# Designing a nanobody against a SmpA/OmlA family protein

This site poses a mixed chemical problem: a few nonpolar side chains lie among many charged and polar ones, spread over helices, strands and loops. A binder must cover the former while giving the latter partners to replace the water they lose. The target is a SmpA/OmlA family protein from the Bacteroidota/Chlorobiota group.

Target sequence: MRMFLWILGVMLLSACQKTEVKLANFDKNLWQSDSKGCKNTRLQMLISLEKQKEKLLGLSQEKVTEILGKPDRQDLQKRNAKRFVYYVSEGLQCGKGTNEGIALILQFGALNYVSEIYRNRYE

Starting nanobody: QVQLQESGGGLVAAGGSLRLSCAASGNISGIILTGWYRQAPGKERELVASITNKGNTKYADSVKGRFTISRDNAKNTVYLAMASLKPEDTAVYYCAALDRYLVYSGGPGDDGFDYWGQGTQVTVSS

This is the structural model for those sequences.
Amino acid sequence: MRMFLWILGVMLLSACQKTEVKLANFDKNLWQSDSKGCKNTRLQMLISLEKQKEKLLGLSQEKVTEILGKPDRQDLQKRNAKRFVYYVSEGLQCGKGTNEGIALILQFGALNYVSEIYRNRYE
Amino acid sequence: QVQLQESGGGLVAAGGSLRLSCAASGNISGIILTGWYRQAPGKERELVASITNKGNTKYADSVKGRFTISRDNAKNTVYLAMASLKPEDTAVYYCAALDRYLVYSGGPGDDGFDYWGQGTQVTVSS
């Protein structure tokens, strides 16, 4: 009696269970409805979002876009590092007023993942 | 520099009302968002209401319909009108303000506001 051991090579397709990044109490549609921050709706959402900003560190540009939507600007920095800019307050980008709008800025590092998140005036 | 001074706290019976005031002084031209926080003993600080320099308001679910935030630009003062007070509203209430001219990159546990008042105690007795 010849026993053939068929090793069924179960290729475990590692379902990369991406941990879904979810921001608590964050309405993406409301955030996107205030593109350029001219309605101050994003300003009202800013503090809650910033409290959770560690959830956004290390994300790819594609993942950030899924969560926050299209940025108002994508600026190129030194060494081709990219910056996503989300205006959160009314300012010059709205075609009125005398002050730069405040933006939430997601800086991408050399490996193209979010390396820093900060708030500043942005022209 | 900005100074925030809260007032109007105190002891009140359940179902009662109080109005808190947050007076801002100093270089206040950059303030674009003012918020009221509360912290009950042994609990984390929570944002209960906020108002923008344009008058947009937002409320925590726990206070909607009972609390109203407003501002008086002539007095540089933000108010929190609290009605139908409950014992669970007992906390120290803090005023906080965000300045457009400051860079913020905050760490863990940071609430993102640039200036803070000293707090005022609200105690709601049952």

All structures here are modelled, so read every effect on binding as a prediction, not a measurement. Numbering runs sequentially along each chain, without an antibody scheme. Each design is compared with the baseline, the best design so far, which is initially the starting nanobody.

1. I32L+Y101N changes two binding loops. In CDR1, I32 rests against target L43 and I102; in CDR3, Y101 hydrogen-bonds to target N99 and lies against target R121. The modelled interaction gets weaker. L32 keeps only target I102, while N101 hydrogen-bonds to target R121. Reduced packing may be responsible, but neither change is tested alone.

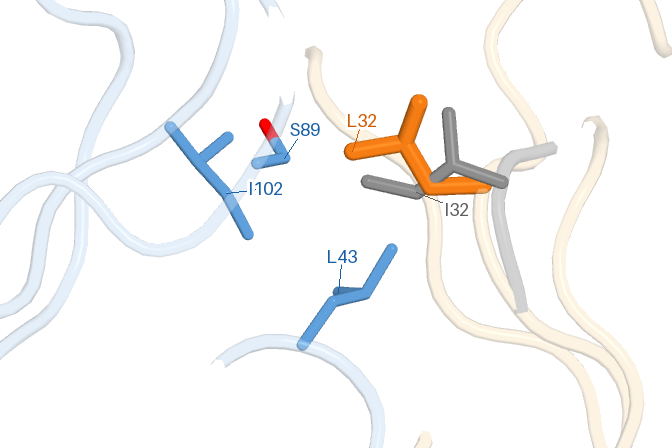
I32L near target L43, S89 and I102, with the old side chain gray, the new one orange and target residues blue. These views use one predicted model apiece and draw its polar contacts as dashes; a bond that most other predictions lack is treated as absent in the text.

2. T57Q lengthens a CDR2 residue that only grazes target Q44. The design scores level with the baseline and is not kept. Glutamine stays just as peripheral, apparently finding no partner for its amide.

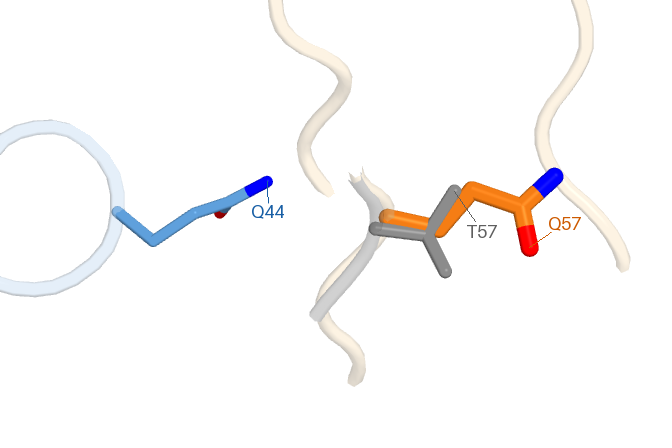
T57Q beside target Q44.

3. L98F puts an aromatic ring in place of a CDR3 leucine that leans on target R119. This is predicted to diminish binding sharply. The variant cannot be placed reliably, so crowding by the larger ring is only a guess.

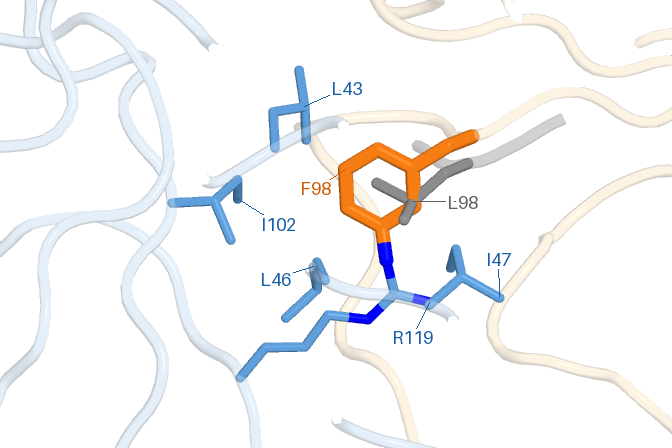
L98F with target L43, L46, I47, I102 and R119.

4. N53P+Y104G replaces a CDR2 asparagine that brushes target N40 and a CDR3 tyrosine that lies against target E50 and R119, pairing backbones with the latter. The design scores below the baseline. P53 makes no lasting contact, and G104 retains only a backbone hydrogen bond to target R119. Losing the ring's surface plausibly hurts, though proline may contribute, since neighbouring binder T52 also loses its packing.

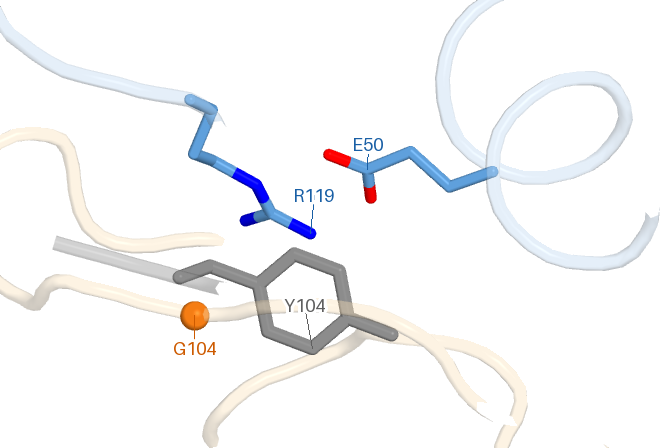
Y104G with target E50 and R119.

5. G106K adds a long, positive side chain where the CDR3 backbone hydrogen-bonds to target K53. The modelled interaction weakens. That bond disappears, as does the salt bridge from binder D114 to target R119. The loop may need glycine's flexibility here, or tolerate positive charge poorly near a target lysine.

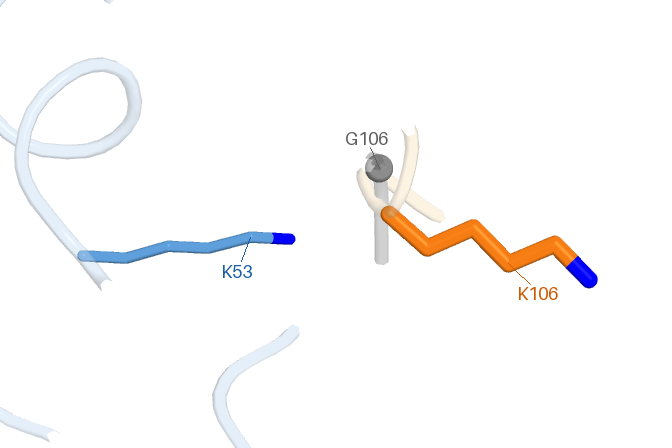
G106K beside target K53.

6. P108N removes a CDR3 proline in marginal contact with target E54. The change is predicted to diminish binding. Asparagine finds no stable partner, and binder Y104 loses its hold on target E50 and R119. Proline's rigid ring may therefore help position residues elsewhere in the loop.

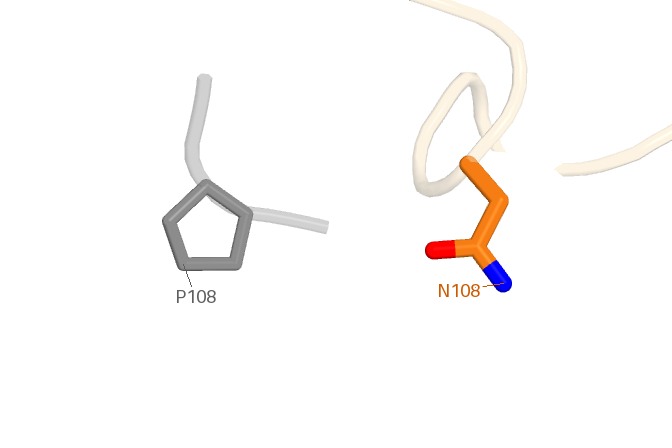
P108N, with the old binder superimposed on the new pose.

7. R100D reverses the charge of a CDR3 residue that contacts target N99 and I102 and hydrogen-bonds to the backbone of target E100. The result scores far below the baseline. D100 still touches target I102 and makes a backbone hydrogen bond to target R121, but loses the other partners. Aspartate probably lacks the reach and hydrogen-bond donors to engage this target loop.

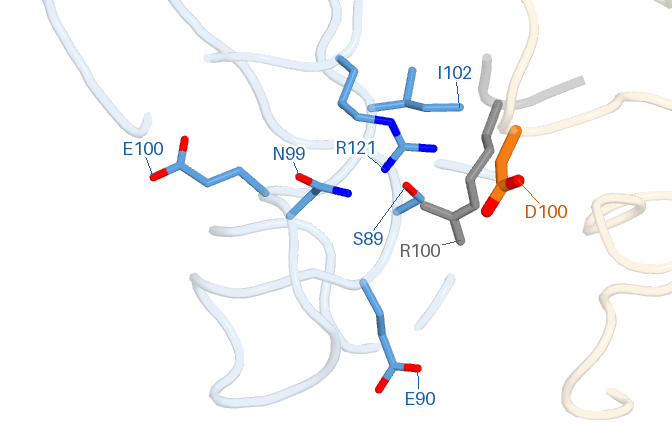
R100D with target S89, E90, N99, E100, I102 and R121.

8. G107S alters a CDR3 glycine that has no consistent contact with the target. The modelled interaction gets weaker. Serine gains no partner, while backbone hydrogen bonds from binder Y104 to target R119 and binder S105 to target K53 are lost. This suggests an indirect effect on loop shape.

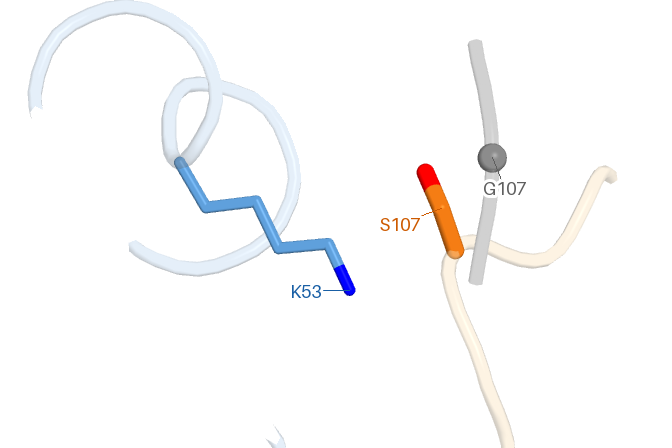
G107S near target K53.

9. Y104E+S105V changes adjacent CDR3 residues: the tyrosine engages target E50 and R119, and the serine target K53 and Y118. Together they are predicted to diminish binding. Both replacements merely skim target Y118 and R119, and binder D111 loses its salt bridge to target K51. An acid near target E50 or a branched valine could each unseat this stretch.

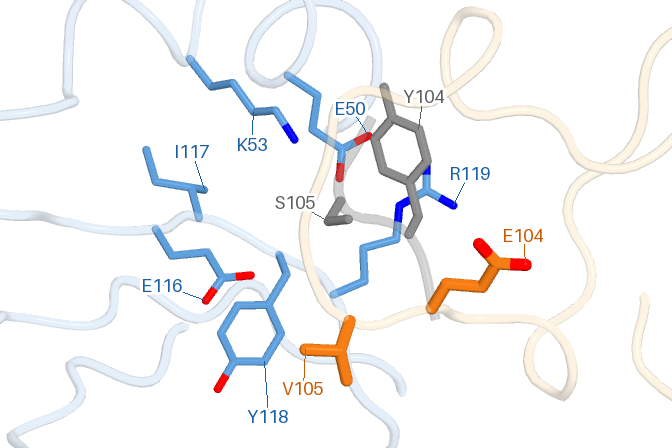
Y104E+S105V with target E50, K53, E116, I117, Y118 and R119.

10. L33Q+G107P replaces a CDR1 leucine at the fringe of target L43 and I47, along with the CDR3 glycine that lacks a steady partner. The design scores far below the baseline. No dependable pose emerges, so contacts cannot explain the result. Polar glutamine may suit that nonpolar patch poorly, but this design cannot separate the changes.

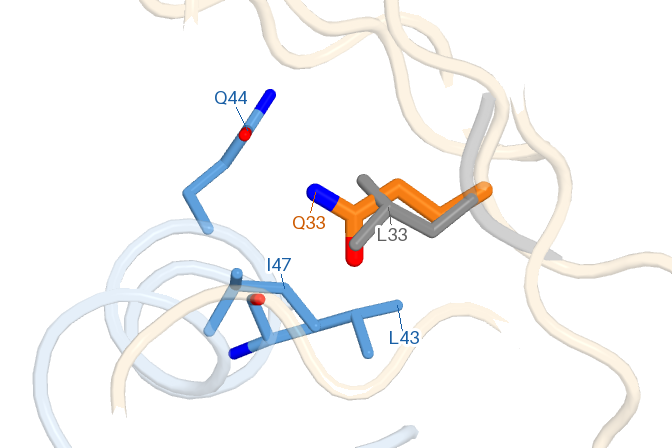
L33Q with target L43, Q44 and I47, the variant superimposed on the earlier design's pose.

11. T57P returns to the CDR2 threonine that grazes target Q44. The modelled interaction gets stronger, and this becomes the baseline. Proline itself remains peripheral, but binder S50 and K58 gain hydrogen bonds with target Q44. Since glutamine made no difference here, the likely benefit is proline's restriction of the backbone, which could align its neighbours.

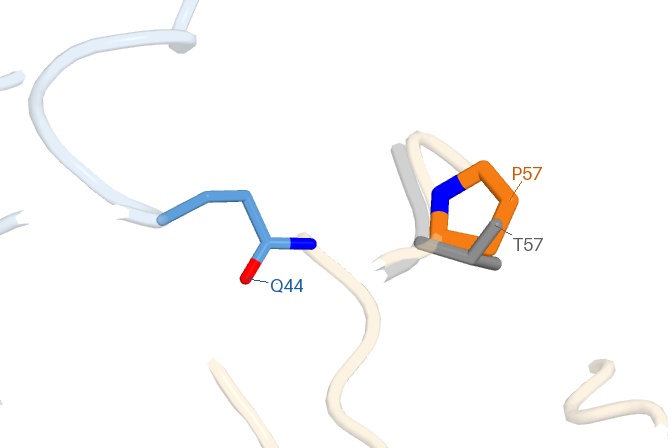
T57P beside target Q44.

12. N56Q adds a methylene group to a CDR2 residue whose backbone hydrogen-bonds to target Q44. It is predicted to boost binding and is carried forward with T57P. Q56 keeps that bond and adds others to target N40 and the backbone of target K39. The same amide chemistry seems to benefit from longer reach.

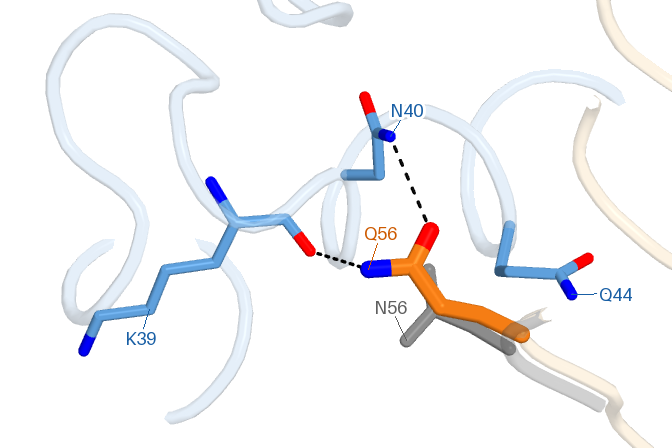
N56Q with target K39, N40 and Q44.

13. T52D introduces an acid where CDR2 sits against target L43 and Q44. Predicted binding is essentially unchanged, and the baseline stays. D52 turns to hydrogen-bond with target N40, giving up the old packing, while binder Q56 loses its own bond to that residue. Gains and losses appear to cancel.

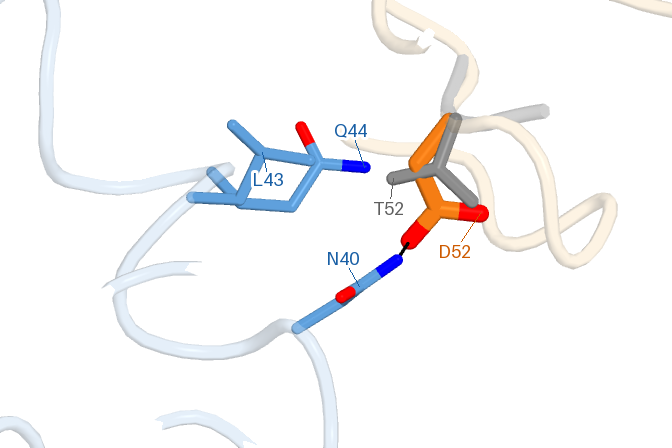
T52D with target N40, L43 and Q44.

14. V103R+G107P changes a CDR3 valine touching target N120 and the glycine that now brushes target K53. The pair scores above the baseline, and both changes are kept. R103 forms a salt bridge with target E116 and lies along target Y118 and N120. P107 stays peripheral, while binder S105 gains side-chain hydrogen bonds to target K53 and the backbone of target I117. Charge pairing and loop stiffening could both contribute, though neither is isolated. Proline is tolerated in this setting, which points suspicion toward L33Q in design 10.

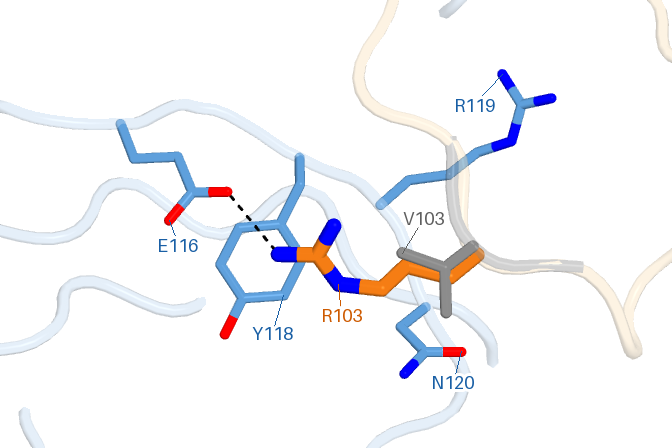
V103R with target E116, Y118, R119 and N120.

15. K58H+G112W replaces a CDR2 lysine that contacts target Q44 and hydrogen-bonds to its backbone, and a CDR3 glycine whose backbone bonds to target R119. The modelled interaction becomes much weaker. H58 loses the hydrogen bond, while W112 keeps its own and touches target L46, E50, K53, L104, Y118 and R119. However, binder S50, T52 and Y104 each lose a contact. Tryptophan's bulk may disturb the wider fit, although histidine could share the blame.

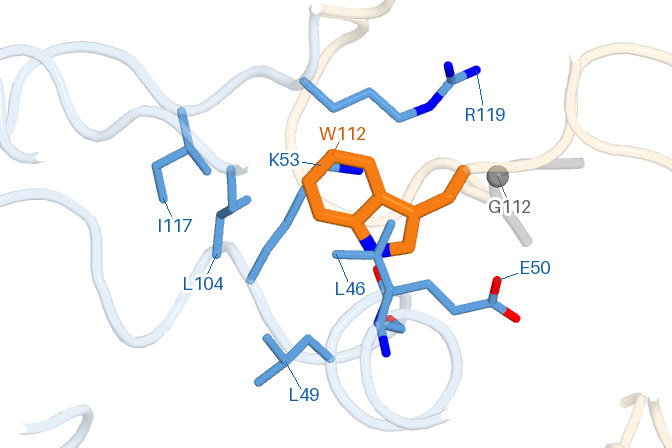
G112W with target L46, L49, E50, K53, L104, I117 and R119.

The best overall is design 14, which carries N56Q+T57P+V103R+G107P. It scores far above the starting nanobody, and its interface is modelled with confidence.

Final nanobody: QVQLQESGGGLVAAGGSLRLSCAASGNISGIILTGWYRQAPGKERELVASITNKGQPKYADSVKGRFTISRDNAKNTVYLAMASLKPEDTAVYYCAALDRYLRYSGPPGDDGFDYWGQGTQVTVSS

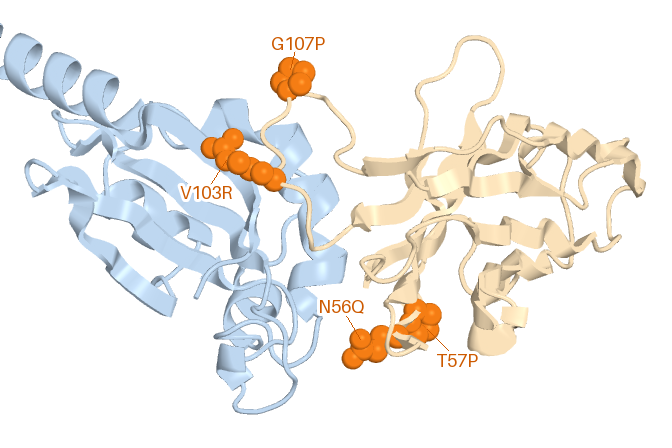
The final complex, with the target pale blue, the binder pale orange and side chains that differ from the start as orange spheres.

The predictions favor a binder that covers target L43, I47 and I102 with nonpolar surface, supplied by binder I32, L33, T52 and F113. Around target K39, N40 and Q44, they favor a CDR2 hydrogen-bond network: a long amide at binder position 56, supported by S50, K58 and a proline at 57.

In CDR3, the preferred side chains are leucine at 98 and tyrosine at 104 against target R119, and arginine at 100 reaching the target's loop backbone. Arginine at 103, facing target E116, is favored together with proline at 107. Binder D111 and D114 complement target K51 and R119, while binder S105, G106 and P108 hold the loop beside target K53.

The predictions argue against a ring at binder position 98, an acid at 100, lysine at 106, serine at 107 and asparagine at 108. Paired changes also caution, less directly, against a polar residue at 33, losing the ring at 104 or adding bulk at 112. Overall, they favor new polar contacts that leave the existing packing and backbone hydrogen bonds largely in place.